# Minibinder substitutions against integration host factor subunit beta

The target was integration host factor subunit beta from Candidatus Pelagibacterales.

Target sequence: MSNLELIKKLKEKNPNINQSEFKNILDIFFKTISNILKNKNDVEIRGLGRWYCKKLKENFNARNPSTNKLIYKPERIKVRFKSSKKFNKIINE

Starting binder: GEEEEEATKETLKEALKGLESNTEEFSEILEEYEEAEEEDPEEAEKKKKALEKIAAEMGAFVILILSLSGSGGAVELLKSFLSS

Predicted structure:
Amino acid sequence: MSNLELIKKLKEKNPNINQSEFKNILDIFFKTISNILKNKNDVEIRGLGRWYCKKLKENFNARNPSTNKLIYKPERIKVRFKSSKKFNKIINE
Amino acid sequence: GEEEEEATKETLKEALKGLESNTEEFSEILEEYEEAEEEDPEEAEKKKKALEKIAAEMGAFVILILSLSGSGGAVELLKSFLSS
């Protein structure tokens, strides 16, 4: 889905919201997600899913798949999204 | 009708895939941003702008999904969630 198509569908479904309001909401979304993830917390939207942090362990034996050379992978945090069972039911049924 | 319902489900599936993909990209760039933040302010600023764009796309997908799932006031719901 292109950005133009996404914006068109958003305006179609939310005709009372102008571009300035959309920009403000999306800016708040960015700040909220970034702050929560820096603090290692979850963000959940009921009926849709959850963003969460997954701690990836330090790995001294990881290999670069392109070169097959050993690389050091420090302990790090990855952000993941998991859709809810309720949402999956909506799109599959 | 049936065609409209199937098109809505396809749009929801596309939006979910977009959300998952953007989340992965956000996570990777966030690591790069945290590394640059201490050592390279110009690189950190570039990464921050990339994060803002990706997060804006994530938020747009969320609003679209909530709107299509029959949630009245999807934008107001998201505002309420983000304010708490």

All structures were generated by a model, and the binding effects were predicted from them rather than measured.

## Mutant 1

In the binder's second helix, isoleucine 63 went to leucine and isoleucine 65 to valine. The first had touched target Leu10 and Phe22, the second Leu48 and Phe87. Predicted binding was preserved, so the starting binder remained the working design. Leu63 traded target Leu10 for Ile25 and Val65 kept both partners, suggesting some latitude among aliphatic side chains.

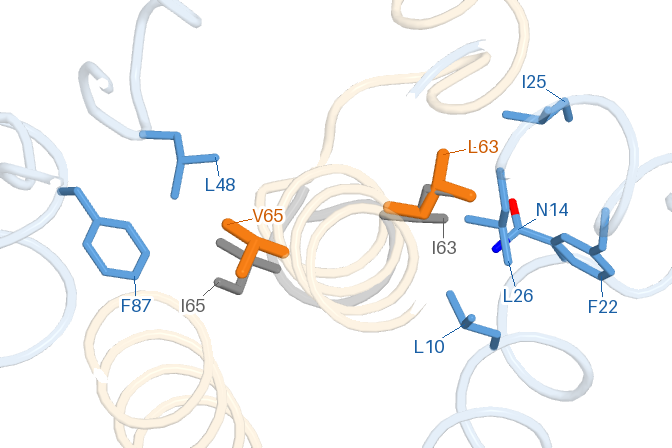
Isoleucine 63 to leucine and isoleucine 65 to valine near target Leu10, Phe22, Leu48 and Phe87, with old side chains gray, new ones orange and target residues blue. Dashes in these pictures mark polar contacts in a single prediction; only those that persist from model to model count as bonds in the text.

## Mutant 2

Lysine 13 went to glutamine, leucine 30 to methionine and glutamate 52 to lysine. Lys13 had touched target Ile91 and Glu52 target Phe30; Leu30 had no steady partner. The variant was predicted to perform on par with the working design. Met30 reached target Leu37, and both other contacts survived, probably because they depended little on charge.

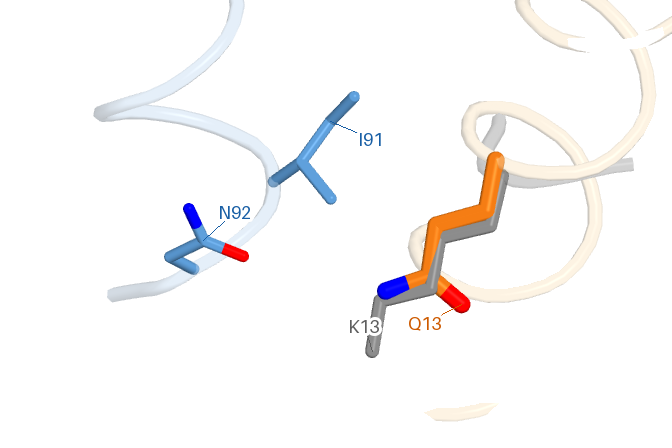
Lysine 13 to glutamine beside target Ile91 and Asn92.

## Mutant 3

Leucine 12 went to phenylalanine, serine 27 to glutamine and methionine 58 to isoleucine. They had met, respectively, target Phe87 and Ile91, the Val79 backbone, and Phe29 and Trp51. Bearing these substitutions, the binder was predicted to bind less strongly. Phe12 traded target Ile91 for Ile90, and Gln27 added a backbone hydrogen bond to target Ile77. Ile58 lost target Trp51, so its shorter reach may have contributed.

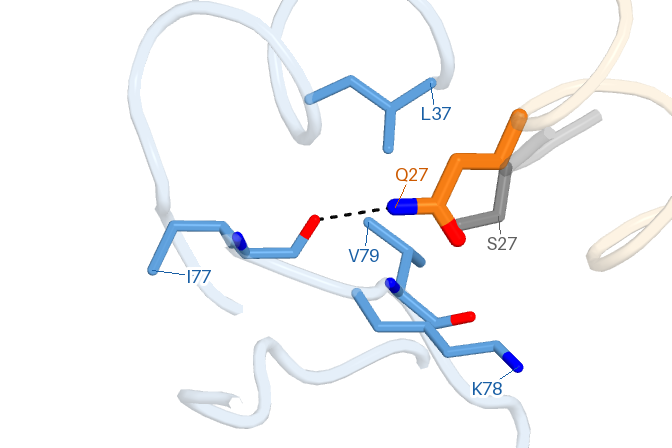
Serine 27 to glutamine near target Leu37, Ile77, Lys78 and Val79.

## Mutant 4

Alanine 56, against target Leu26, went to valine, and phenylalanine 81, against target Val43, Glu44 and Ile45, went to tyrosine. Modelled binding was preserved. Val56 kept its partner, while Tyr81 lay against target Ile45 and Arg46, apparently an even exchange.

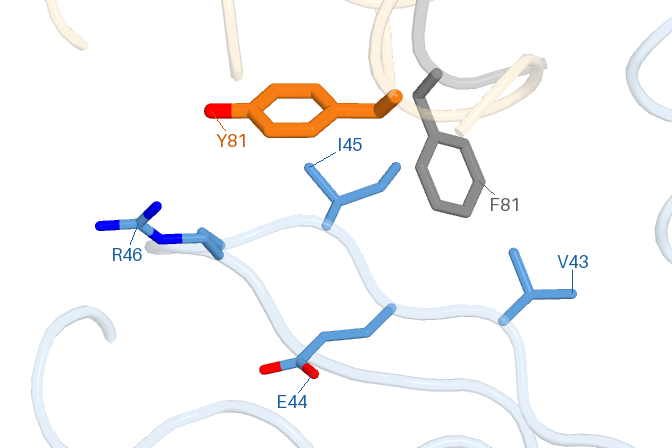
Phenylalanine 81 to tyrosine beside target Val43, Glu44, Ile45 and Arg46.

## Mutant 5

Leucine 12 went to aspartate, phenylalanine 61 to methionine and serine 67 to leucine. Leu12 had touched target Phe87 and Ile91, Phe61 target Leu6, and Ser67 had hydrogen-bonded to target Asn14. The variant fared worse than the working design in prediction. Met61 kept its contact, but Asp12 put a charge against hydrophobic residues and Leu67 lost the hydrogen bond; either could have been costly.

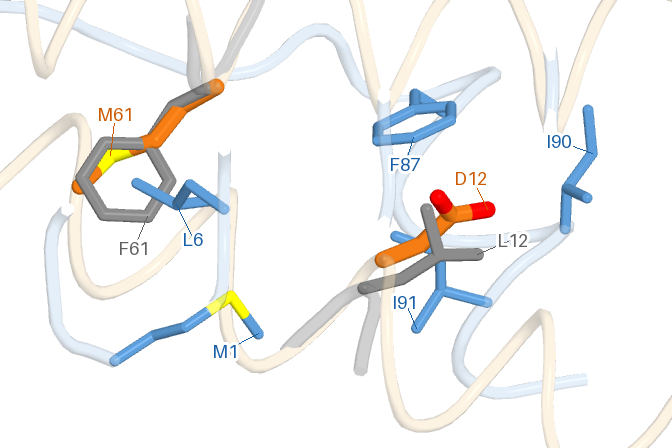
Leucine 12 to aspartate and phenylalanine 61 to methionine near target Phe87, Ile91 and Leu6.

## Mutant 6

In the first helix, threonine 23 went to glutamine and phenylalanine 26 to tyrosine. Thr23 had hydrogen-bonded to target Trp51, and Phe26 had rested on target Phe30. Predicted binding strength was unchanged. Gln23 kept the bond and added another to the target's Val79 backbone, while Tyr26 bonded to target Ser34. Lost packing, including binder Leu16 against target Phe81, may have offset these gains.

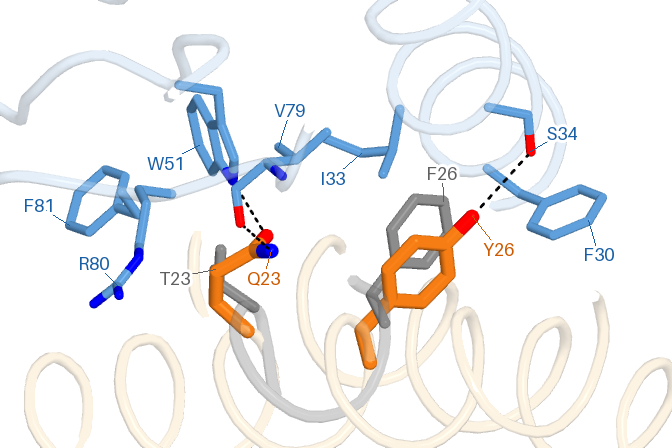
Threonine 23 to glutamine and phenylalanine 26 to tyrosine near target Phe30, Ser34, Trp51 and Val79.

## Mutant 7

Phenylalanine 26 went to tyrosine, leucine 64 to phenylalanine and leucine 78 to glycine. They had touched, respectively, target Phe30; Met1, Leu6 and Lys9; and Phe29. Computed binding was preserved. The binder shifted, with Phe64 keeping only target Lys9 and Gly78 making little contact. Hydrogen bonds from Tyr26 to target Ser34 and a salt bridge from binder Glu34 to target Lys40 may have compensated.

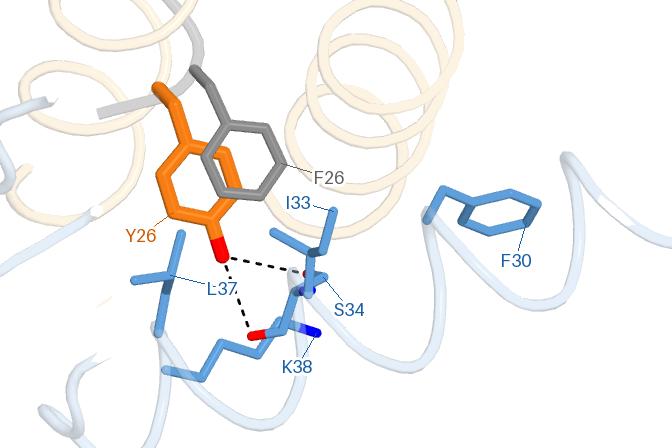
Phenylalanine 26 to tyrosine near target Phe30, Ser34 and Leu37.

## Mutant 8

Glutamate 57 and glycine 59 each went to aspartate, and valine 75 to asparagine. Glu57 had hydrogen-bonded to target Asn3, Gly59 had grazed target Leu26 and Phe29, and Val75 had touched target Ile17 and Ile25. The variant was predicted to underperform the working design. Asp57 kept its bond, but Asp59 pressed a charge against the two hydrophobic residues and Asn75 lost steady contact. Both probably suited these nonpolar surfaces poorly.

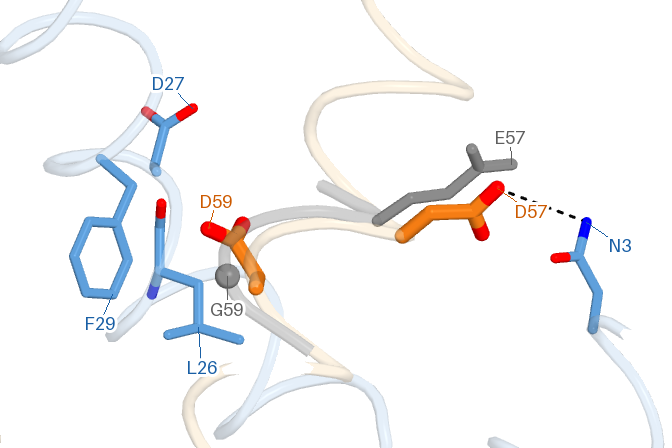
Glycine 59 to aspartate and glutamate 57 to aspartate near target Asn3, Leu26 and Phe29.

## Mutant 9

Leucine 12 went to isoleucine and lysine 13 to arginine. Both had touched target Ile91, and Leu12 also target Phe87. The binder was expected to bind with unchanged strength. Arg13 gained a hydrogen bond to the target's Ile91 backbone while Ile12 kept only Phe87, so gain and loss may have cancelled.

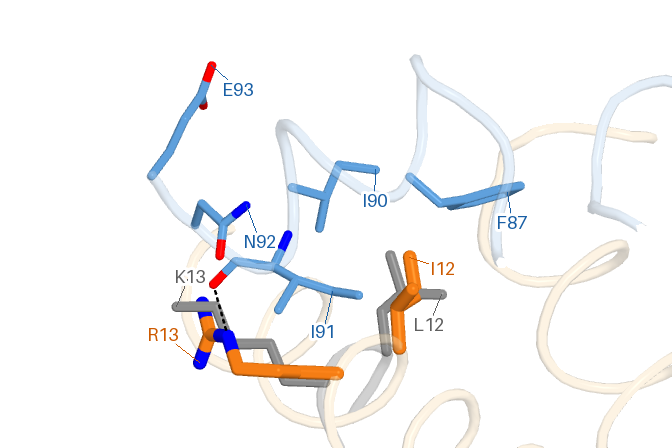
Leucine 12 to isoleucine and lysine 13 to arginine beside target Phe87 and Ile91.

## Mutant 10

Alanine 55 went to glutamate, valine 62 to serine and serine 69 to tyrosine. Ala55 had touched target Phe30, and Val62 had nestled among target Phe29, Ile45, Leu48 and Trp51; Ser69 had no steady partner. Predicted binding was preserved. Ser62 kept only Phe29, a loss perhaps balanced by Glu55 pairing with target Lys38 and Tyr69 reaching target Gly47, Phe87 and Ile90.

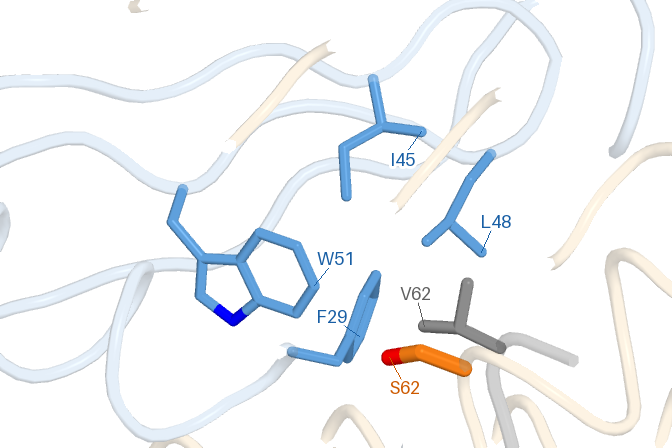
Valine 62 to serine among target Phe29, Ile45, Leu48 and Trp51.

## Mutant 11

Lysine 13 went to arginine, lysine 49 to glutamate and glutamate 57 to arginine. Lys13 had touched target Ile91 and Glu57 had bonded to target Asn3; Lys49 had no steady partner. The variant outperformed the working design in prediction and replaced it. Arg13 bonded to the target's Ile91 backbone, Arg57 both bonded to and packed against Asn3, and Glu49 still lacked a partner. Since Arg13 had brought no net gain in mutant 9, Arg57 was a plausible contributor, though never tested alone.

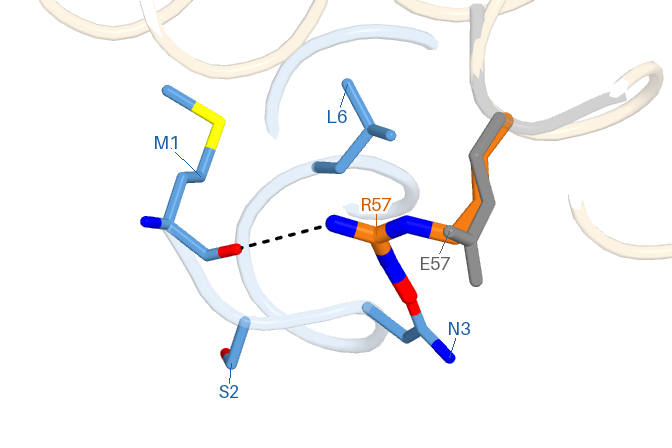
Glutamate 57 to arginine near target Met1, Asn3 and Leu6.

## Mutant 12

Arginine 57, bonded to target Asn3, went back to glutamate, and alanine 60, against target Leu6 and Phe22, went to proline. The binder was predicted to bind less strongly. Glu57 only brushed Asn3, and Pro60 lost Phe22. Proline also lacks the backbone hydrogen a helix needs, so either substitution could have been responsible.

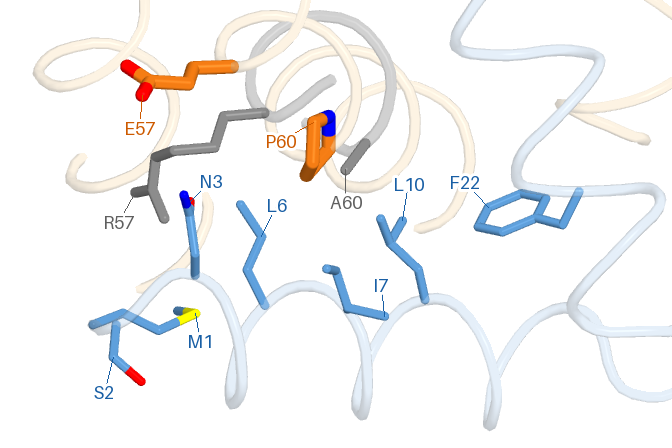
Alanine 60 to proline and arginine 57 to glutamate near target Asn3, Leu6 and Phe22.

## Mutant 13

Phenylalanine 26 went to tyrosine, serine 27 to glycine and leucine 64 to methionine. Phe26 had touched target Phe30 and Ile33, Ser27 had bonded to the target's Val79 backbone, and Leu64 had covered target Met1, Leu6, Lys9 and Leu10. Modelled binding was diminished. Tyr26, tolerated in earlier mutants, again bonded to target Ser34. Gly27 lost its hydrogen bond and Met64 made only glancing contacts, making them the likelier causes.

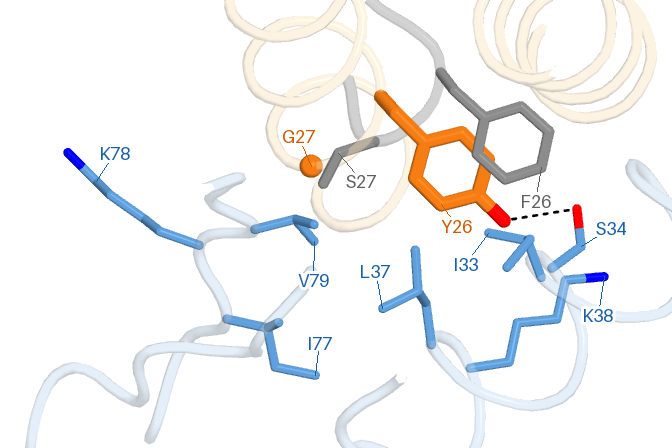
Phenylalanine 26 to tyrosine and serine 27 to glycine near target Ile33, Ser34 and Val79.

## Mutant 14

Alanine 60 went to methionine and leucine 64 to arginine. Ala60 had touched target Leu6 and Phe22, and Leu64 target Met1, Leu6, Lys9 and Leu10. The variant was predicted to perform better and became the working design. In a shifted pose, Met60 reached target Asn3, Ile7 and Phe30, while Arg64 hydrogen-bonded to target Asn3 and the Met1 backbone. Methionine may have filled space that alanine left empty, though the two effects were not separated.

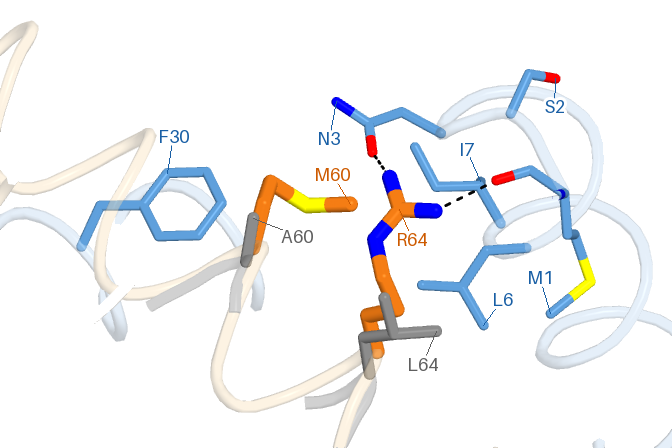
Leucine 64 to arginine and alanine 60 to methionine near target Met1, Asn3, Ile7 and Phe30, with the old binder laid onto the new pose.

## Mutant 15

Threonine 8 went to isoleucine, and leucine 30 and lysine 48 each to tyrosine. Thr8 had no steady partner; Leu30 had rested on target Lys38, which Lys48 had grazed. The binder was expected to bind less strongly. Ile8 still lacked a partner, Tyr30 moved to target Leu37 and Tyr48 met target Phe30. Binder Lys79 lost a hydrogen bond to target Asn14, but the contacts offered no clear explanation.

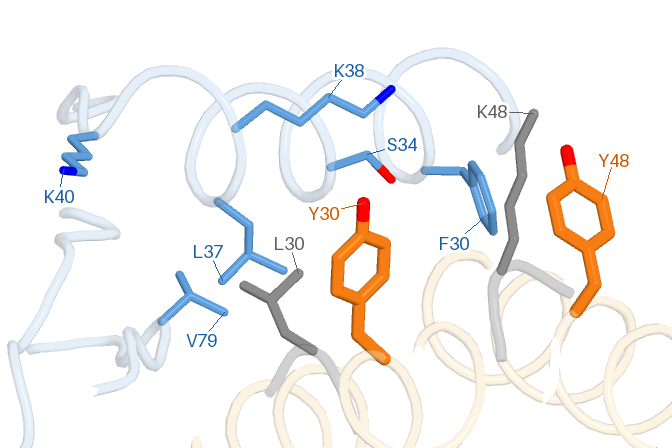
Leucine 30 to tyrosine and lysine 48 to tyrosine near target Phe30, Leu37 and Lys38.

## Mutant 16

Serine 27 went to aspartate, alanine 55 to methionine and methionine 58 to phenylalanine. They had met the target's Val79 backbone, Ser34 and Trp51, respectively. Predicted binding was greatly diminished. The complex could not be modelled with confidence, leaving the new contacts unknown. Aspartate normally cannot donate a hydrogen bond as serine does, and the two bulkier residues may have crowded the interface.

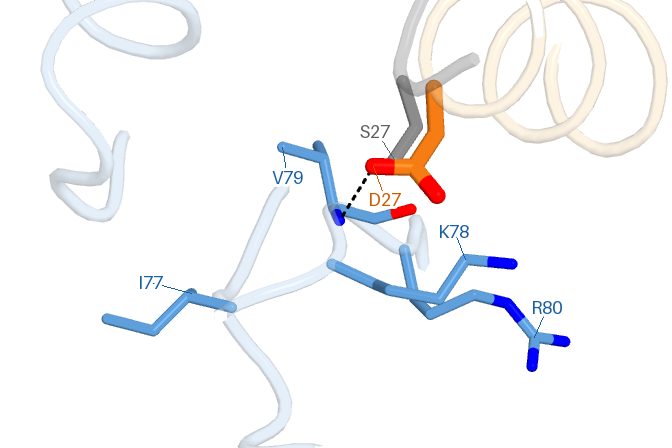
Serine 27 to aspartate near target Lys78, Val79 and Arg80.

## Mutant 17

Leucine 30, against target Lys38, went to tyrosine, and glycine 59, grazing target Phe29, Phe30 and Ile33, went to alanine. The variant fell below the working design in prediction. Tyr30 met target Leu37 and Ala59 target Phe29, while the binder shifted and its Glu34 lost a salt bridge to target Lys40. Added bulk at either site may have displaced it; Tyr30 had also accompanied the decline in mutant 15.

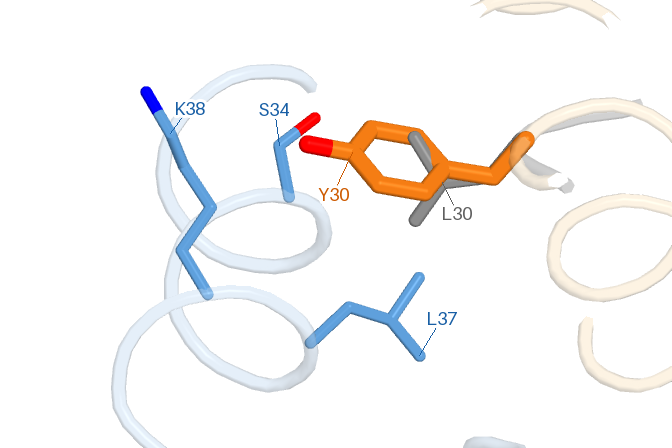
Leucine 30 to tyrosine near target Ser34, Leu37 and Lys38, with the old binder laid onto the new pose.

## Mutant 18

Phenylalanine 61 and arginine 64 each went to leucine, and phenylalanine 81 to glutamate. Phe61 had no steady partner, Arg64 had bonded to target Met1 and Asn3, and Phe81 had touched target Phe29 and Thr32. The binder was predicted to bind more strongly and became the working design. The pose shifted: Leu61 met target Leu6, Leu64 regained target Met1, Leu6, Lys9 and Leu10, and Glu81 formed a salt bridge with target Arg46. Restored hydrophobic packing and the charge pair probably helped, in unknown shares.

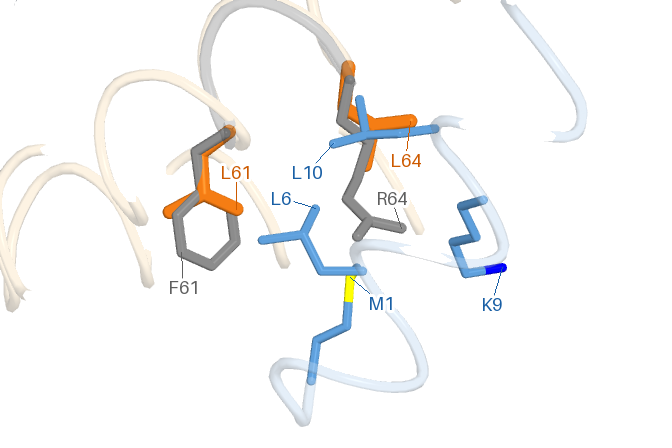
Arginine 64 to leucine and phenylalanine 61 to leucine beside target Met1, Leu6, Lys9 and Leu10, with the old binder laid onto the new pose.

## Final design

Mutant 18 was the best overall, with a confidently modelled interface and far better predicted binding than the starting binder. It carried Arg13, Glu49, Arg57, Met60, Leu61 and Glu81, with position 64 back at leucine.

Final binder: GEEEEEATKETLREALKGLESNTEEFSEILEEYEEAEEEDPEEAEKKKEALEKIAARMGMLVILILSLSGSGGAVELLKSELSS

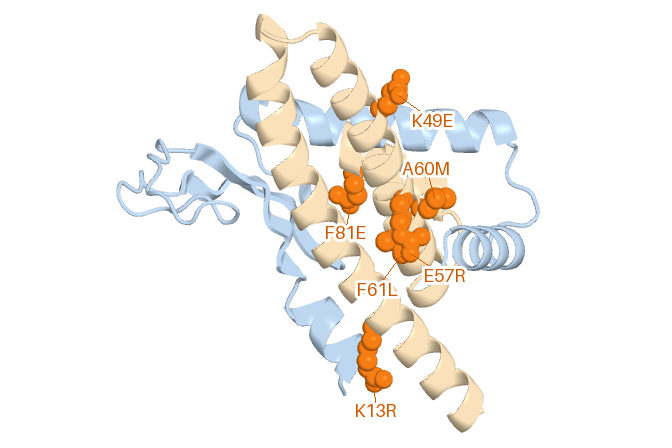
The final complex, with the target pale blue, the binder pale orange and side chains that differ from the start as orange spheres.

## What the predictions favored

The predictions favored a broad hydrophobic interface, although substitutions always came in groups and single-position preferences remained inferences. Binder Met60, Leu61 and Leu64 covered the target's first helix around Leu6 and Leu10. Binder Met58 and Val62 met target Phe29 and Trp51, Leu12 and Leu16 met target Phe87, and Val75 met target Ile17 and Ile25.

Polar side chains were favored where they had a specific partner: binder Thr23 with target Trp51, Ser27 with the Val79 backbone, Ser67 with Asn14, Arg13 with the Ile91 backbone, Arg57 with Asn3 and the Met1 backbone, and Glu81 with Arg46.

The predictions argued against aspartate facing hydrophobic surface at binder positions 12 and 59, asparagine at 75, proline at 60 and tyrosine at 30. Every mutant that replaced binder Ser27 or Met58 also had weaker predicted binding, which favored keeping both.